# Mutating a minibinder against tellurite resistance protein TerB

The target is tellurite resistance protein TerB from Piscirickettsiaceae.

Target sequence: MDAHRPNRHRGCYFLFVDNLRPDQQQALFDLAVQLAGADGTFSAEEKRYLNAYMAHFGIEADFSRAEQRSLEELAEAFDTPESRVIALQQLIRLGYKDGHFSEEERERVLALAQKLGLNDPEFILRVERWVRTLFDWFWEGEQMIEEAAQAKRC

Starting binder sequence: GRRRMTLKELKKKYPYFSEALDDAKEQGISIENNSEEEVVDALVDLYPLVDREDLTALYRMFKEAYDAER

Computed backbone of the complex, before any changes:
Amino acid sequence: MDAHRPNRHRGCYFLFVDNLRPDQQQALFDLAVQLAGADGTFSAEEKRYLNAYMAHFGIEADFSRAEQRSLEELAEAFDTPESRVIALQQLIRLGYKDGHFSEEERERVLALAQKLGLNDPEFILRVERWVRTLFDWFWEGEQMIEEAAQAKRC
Amino acid sequence: GRRRMTLKELKKKYPYFSEALDDAKEQGISIENNSEEEVVDALVDLYPLVDREDLTALYRMFKEAYDAER
């Protein structure tokens, strides 16, 4: 079994996204498409995330249209402080696949943070720490399960 | 000399950078025992979304306060 198998906790993929309006959920999906496609191809994990998002929120996929929307237009959809934070949180989570950002993904996330007024280094550190803690928490839970499965041979 | 923030004041104003320094220290890289380059390198590895220039500026504020109070 691949120890780096993508996150099996699908209910947590979309933490806080239910708090967004449908138009904001669409804008976030379009941002996620842009971020996932930054390196030219979607990873298997990125495809699973996007497919689960569409199914969960009833989003109709139009990847070409998503890629055509400007960052400025997409950022304007998040018109409350709360929605801006949620958007940034979710994109940083998506970009933290395997713990690495490509240069292009990093540039896009930082450009969004600036458009949302959330580009303070201290705040970015806060969000990055929150994302790291979330992944560590899930990893620890998975280790407990793995250890129990191995111990069953008693 | 010139007024500077104390380490206590810096930790209150920049709690997440202070925690980032703690994270580096848990990996064996600390403001006490390592060069600026070594500490900032560790921080860039831990926090790729924060520009190196910003991490360096924060580091220098903390280092100055640390050295003054040691």

All structures and binding effects described here are computed predictions, and none has been measured.

## Y14N

The first candidate carries Y14N in a binder loop and, by the model, is about as likely to bind as the starting design. Tyrosine rests against target E122, whereas the shorter asparagine only grazes it. The ring's contact appears dispensable, but removing it brings no benefit, so Y14 stays.

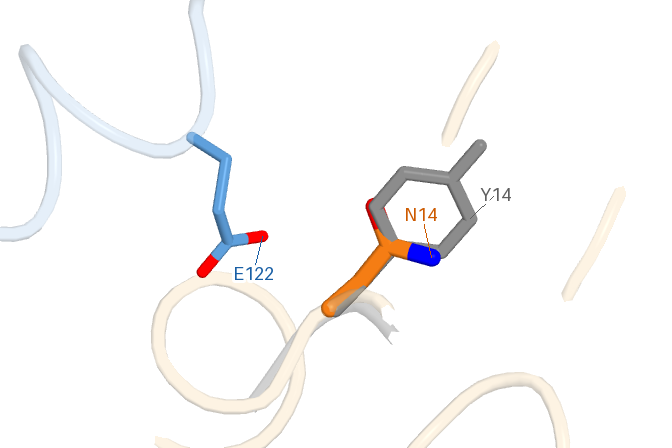
Y14N beside target E122, with the old side chain in gray, the new one in orange and target residues in blue. Dashes in these pictures mark polar contacts in a single prediction; the text goes by what most predictions agree on, which may be fewer bonds.

## P15A

P15A, in the binder's second helix, lowers the predicted likelihood of binding. Proline makes only glancing contact with target E122. Alanine has the amide hydrogen that proline lacks, and its backbone hydrogen-bonds to E122. That apparent gain does not explain the decline, and the mutation is dropped.

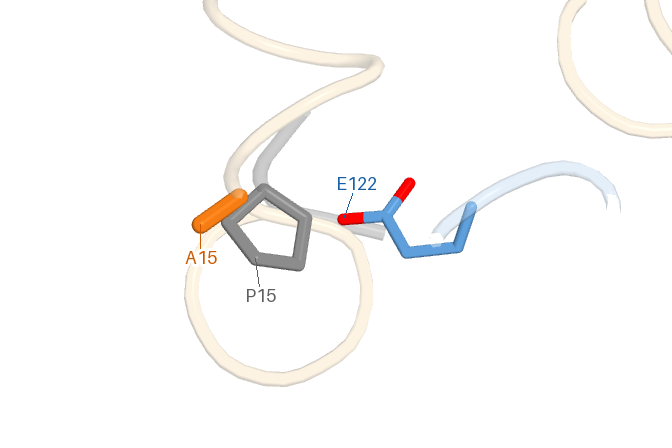
P15A with target E122.

## L46K and V50I

With L46K in the third helix and V50I in the following loop, the binder is less likely to bind, by the model. L46 only brushes target Y96 and R132, while lysine lies against R132 and bonds to it through the backbone. I50 keeps valine's contacts with target I124 and L125 and also reaches P121. The added contacts do not account for the setback, and neither mutation is kept.

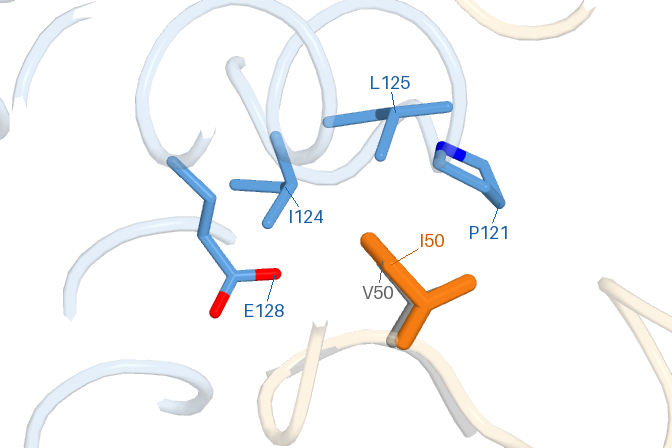
V50I among target P121, I124, L125 and E128.

## Y16H, D23Y and L49E

Combining Y16H and D23Y in the second helix with the loop mutation L49E makes predicted binding far less likely. H16 loses tyrosine's contact with target L125 and its hydrogen bond to R126. Y23 trades a salt bridge with target R129 for contact with R132.

Binder L49 nestles among target I92, F101, V109, R106 and E128. Glutamate brings a negative charge into this partly hydrophobic pocket, close to the equally negative E128, and the salt bridge from binder D51 to target R106 disappears. Burying that charge is plausibly costly, although the mutations cannot be judged separately. All are discarded.

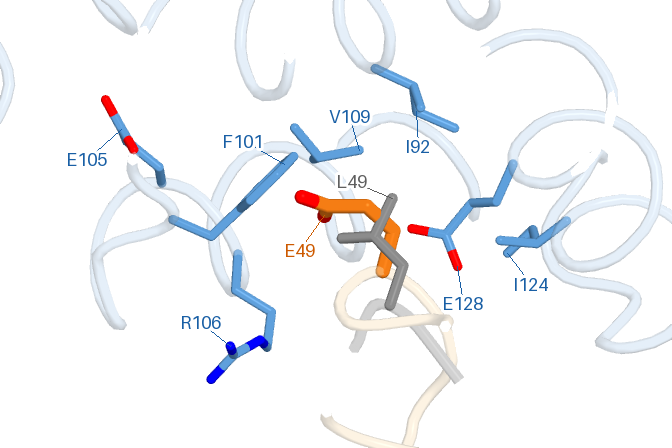
L49E surrounded by target I92, F101, E105, R106, V109, I124 and E128.

## V50I

On its own, V50I leaves the binder less likely to bind, according to the model. Isoleucine again extends to target P121, and neighboring binder L49 gains contact with target I124. Valine may already fill the available space, so that an extra carbon disturbs the loop's fit. This mutation could also account for the decline seen alongside L46K. V50 remains.

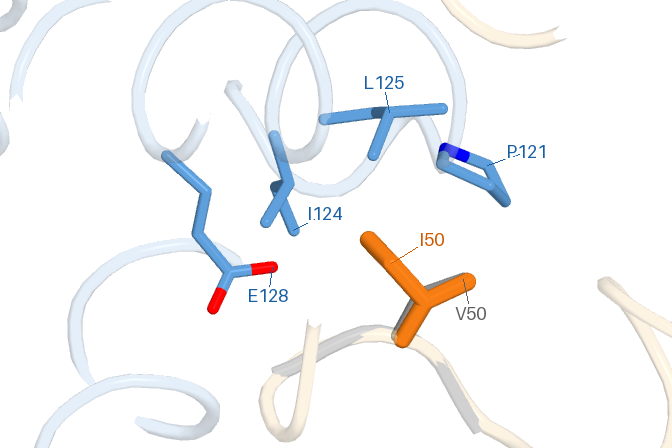
V50I with target P121, I124, L125 and E128.

## L46A

The model finds L46A about as likely to bind as the best design so far, still the starting sequence. Leucine's faint contacts with target Y96 and R132 give way to a backbone hydrogen bond with R132. The leucine side chain seems to contribute little here, but alanine offers no advantage and is not adopted.

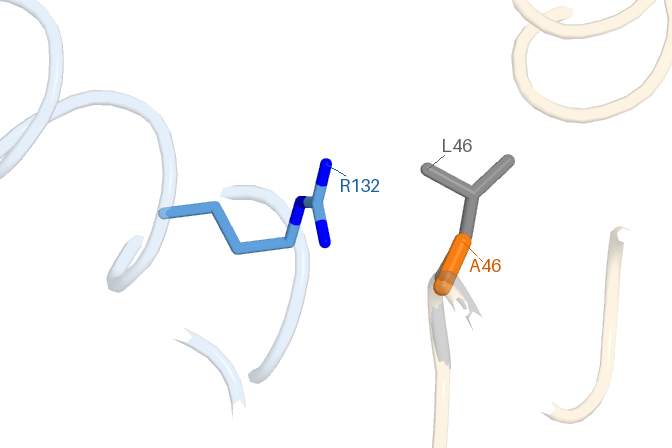
L46A next to target R132.

## A20R

Binding becomes less likely, by the model, with A20R in the second helix. Alanine scarcely reaches target L125. Arginine lies against it but also carries a positive charge toward target R129. Repulsion between the arginines may outweigh the added contact, and A20 is retained.

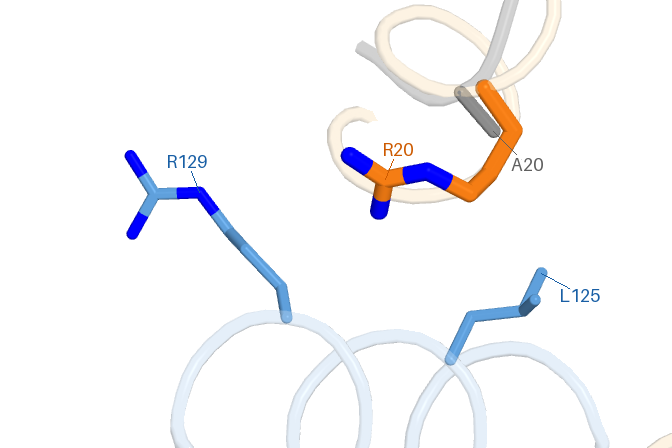
A20R near target L125 and R129.

## Y16N and A20Y

The candidate pairing Y16N with A20Y is much less likely to bind in the model. N16 gains a side-chain hydrogen bond to target E122 but loses tyrosine's bond to R126. Y20 lies against target L125 and R129 and hydrogen-bonds to the L125 backbone, while binder Y47 loses its contact with L125.

A bulky residue at position 20 may displace Y47, and the lost bond to R126 may also matter. Their shares cannot be separated, and neither mutation goes forward.

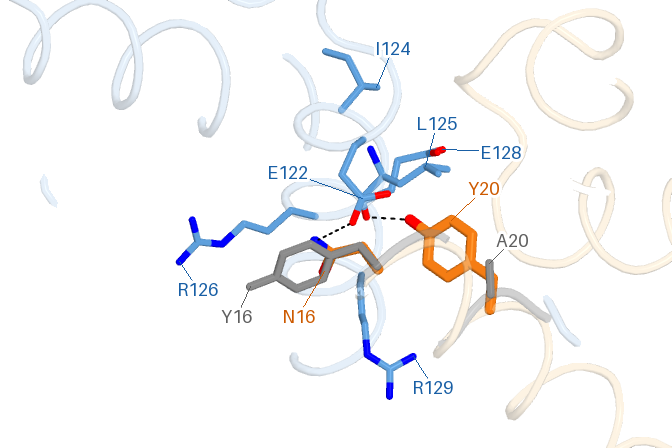
Y16N and A20Y with target E122, I124, L125, R126, E128 and R129.

## F17H

F17H, in the second helix, reduces the modelled likelihood of binding. Both residues touch target L125 and bond to E122 through the backbone, and histidine adds its own hydrogen bond to E122. A polar ring is probably a poorer partner for leucine than phenylalanine is, and an exposed hydrogen bond, which competes with water, may not compensate. F17 stays.

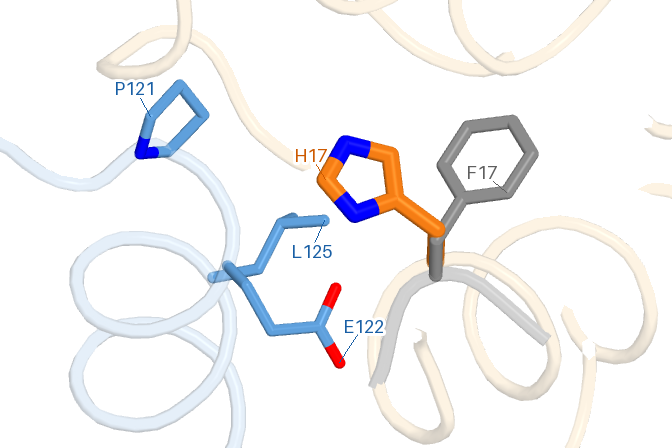
F17H beside target P121, E122 and L125.

## R4K and E19L

R4K in an early loop and E19L in the second helix together make the binder more likely to bind, by the model. Neither arginine nor lysine at position 4 has lasting contact with the target. L19 gives up glutamate's salt bridge to target R129 but still lies against that residue, perhaps suiting the nonpolar stretch of its side chain.

E19L is the more obvious contributor, though it is not tested alone. Both mutations are carried forward in the new best design so far.

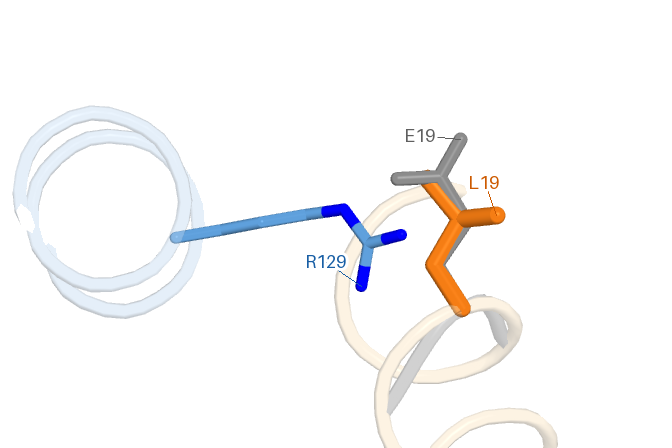
E19L against target R129.

## F17I, Y47L and D54S

This candidate combines F17I, the loop mutation Y47L and the fourth-helix mutation D54S, and the model rates it far less likely to bind. In the best design so far, F17 and Y47 both touch target L125. Y47 also lies along target E128 and R129 and hydrogen-bonds to R129 and R132, while D54 meets target P121.

The model cannot place the mutant reliably, so its contacts are unknown. Losing both rings around L125 is a plausible cause, but an unproven one. The mutations are set aside.

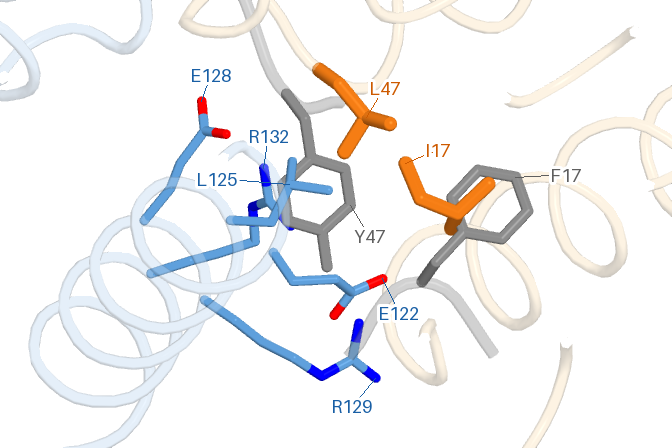
Y47L and F17I with target E122, L125, E128, R129 and R132.

## F17P, Y47F and L49R

Predicted binding is far less likely with F17P, Y47F and L49R, and again no dependable complex emerges. Proline lacks the amide hydrogen that F17 can offer target E122, and phenylalanine lacks the hydroxyl that Y47 can offer R129 and R132. Arginine would bring a long, charged chain to the pocket lined by target I92, F101 and V109. Any of these could be damaging, and none is kept.

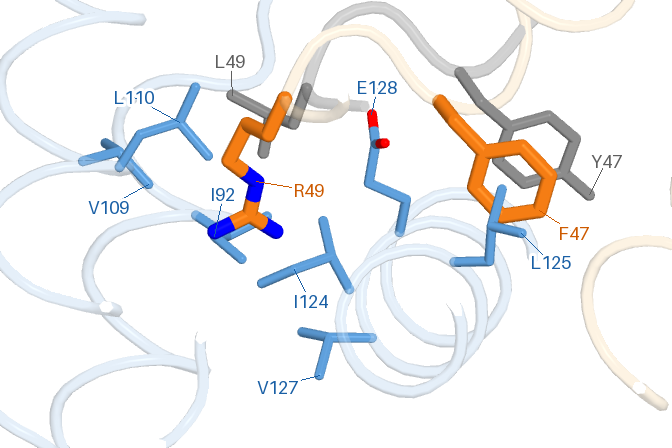
L49R and Y47F, laid onto the earlier design's pose, with target I92, V109, L110, I124, L125, V127 and E128.

## P15R

With P15R, the binder is more likely to bind, by the model. Proline's slight contact with target E122 becomes a backbone hydrogen bond. Alanine makes that same bond yet fares worse, so the bond alone cannot be the explanation. Arginine's charge may attract the acidic E122 from a distance, although no salt bridge appears. R15 joins the best design so far.

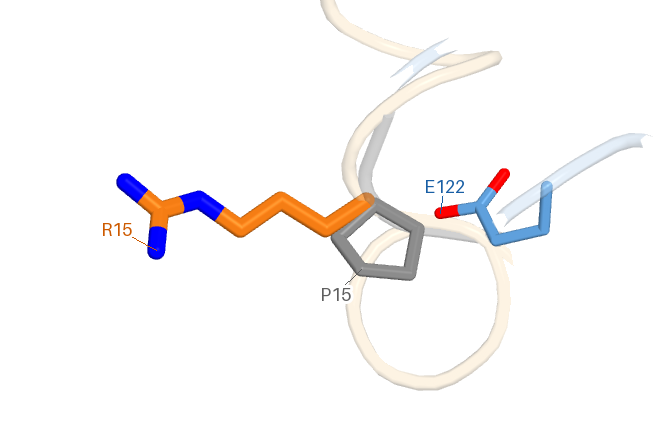
P15R with target E122.

## V50E and D54F

V50E with D54F sharply lowers the predicted likelihood of binding. Valine touches target P121, I124 and L125. Glutamate keeps only L125 of these and, despite new hydrogen bonds to R106 and the L125 backbone, puts a negative charge near target E128. F54 contacts P121 just as aspartate does.

Further away, binder R15 and Y47 lose their hydrogen bonds to target E122 and R129, respectively. A charge on this hydrophobic patch may unsettle the wider interface, though F54 could contribute. Both mutations are dropped.

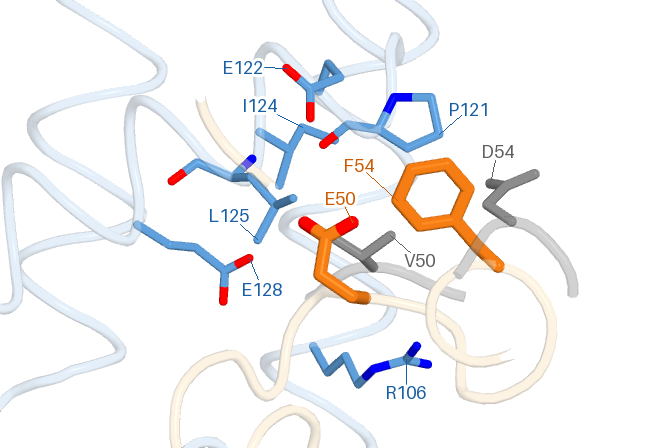
V50E and D54F with target R106, P121, E122, I124, L125 and E128.

## L46M and D51S

The model sees little change in the likelihood of binding with L46M and the loop mutation D51S. M46 keeps the backbone bond that L46 now makes to target R132, leans against that residue and adds a backbone bond to Y96. S51 loses aspartate's salt bridge to target R106. Either the effects cancel or both are small, and the best design so far is unchanged.

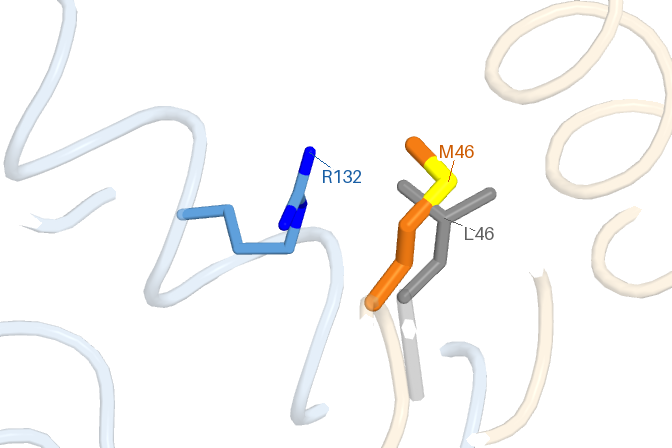
L46M beside target R132.

## S30D, V44K and D67E

A candidate with S30D in a loop, V44K in the third helix and D67E in the fourth is more likely to bind, by the model. None of the original residues holds a steady contact with the target, nor do D30 and E67. K44 comes near target R106, an ordinarily unfavorable pairing of positive charges.

Elsewhere, binder L46 and L49 gain backbone hydrogen bonds to target Y96 and R106, respectively, and Y47 settles against R132. The benefit may be indirect, through the seating of this region, and cannot be assigned to one mutation. All three are carried forward.

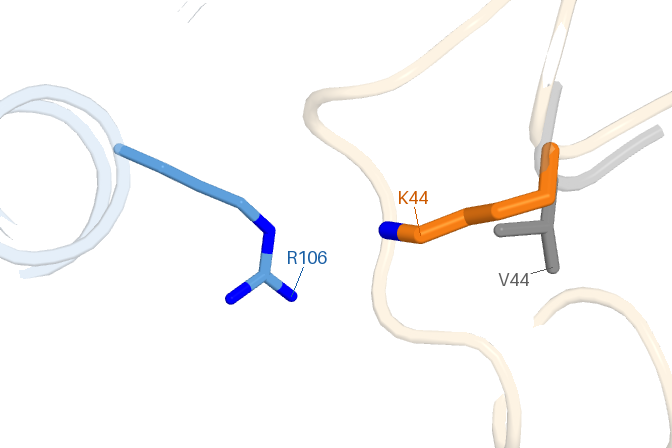
V44K near target R106.

## L19Y

L19Y leaves the binder about as likely to bind as before, in the model's estimate. Tyrosine lies against target R129 as leucine does, while binder Y47 loses its hydrogen bond to R129. Position 19 seems to accept either an aliphatic or an aromatic side chain, and L19 stays.

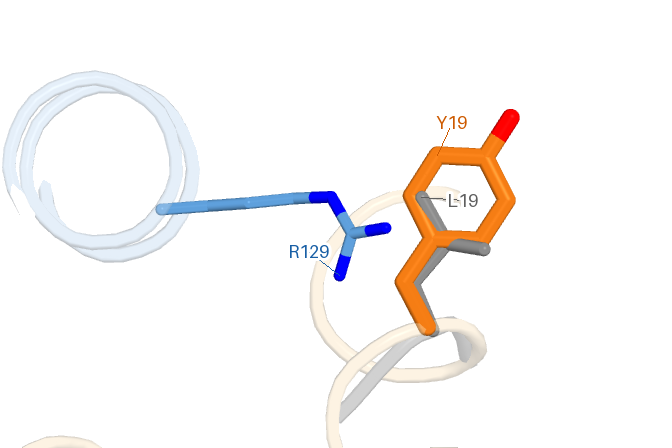
L19Y against target R129.

## The resulting design

The best design overall carries R4K, P15R, E19L, S30D, V44K and D67E. By the model, it is far more likely to bind than the starting design, and its interface is predicted with confidence.

Final binder sequence: GRRKMTLKELKKKYRYFSLALDDAKEQGIDIENNSEEEVVDALKDLYPLVDREDLTALYRMFKEAYEAER

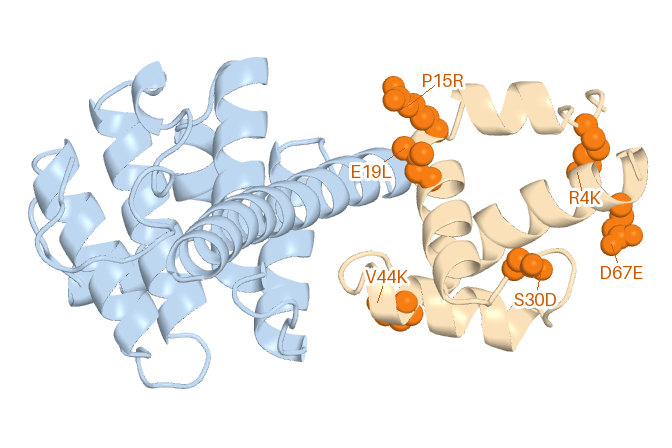
The final complex, with the target in pale blue, the binder in pale orange and side chains that differ from the start as orange spheres.

## What TerB asks of a binder

The predictions favor a hydrophobic core: binder L49 in the pocket formed by target I92, F101, V109 and I124, a compact V50 against I124 and L125, and the rings of Y16, F17 and Y47 around L125. The tyrosines also hydrogen-bond to target R126 and R129. Support for F17 and V50 comes from single mutations, whereas that for Y16, Y47 and L49 rests on combinations.

At the rim, the predictions favor arginine at binder position 15, where the backbone of residues 15 to 17 engages target E122, and leucine or tyrosine at position 19 against R129. Binder D23 and D51 form salt bridges with target R129 and R106, though neither is shown to be essential. Positions 14 and 46 appear tolerant.

The predictions argue against charges at binder positions 49 and 50, isoleucine at 50, histidine at 17, alanine at 15 and bulky residues at 20. Extra contacts often accompany a poorer prediction here, so a side chain's fit and polarity are better guides than how much of the target it touches.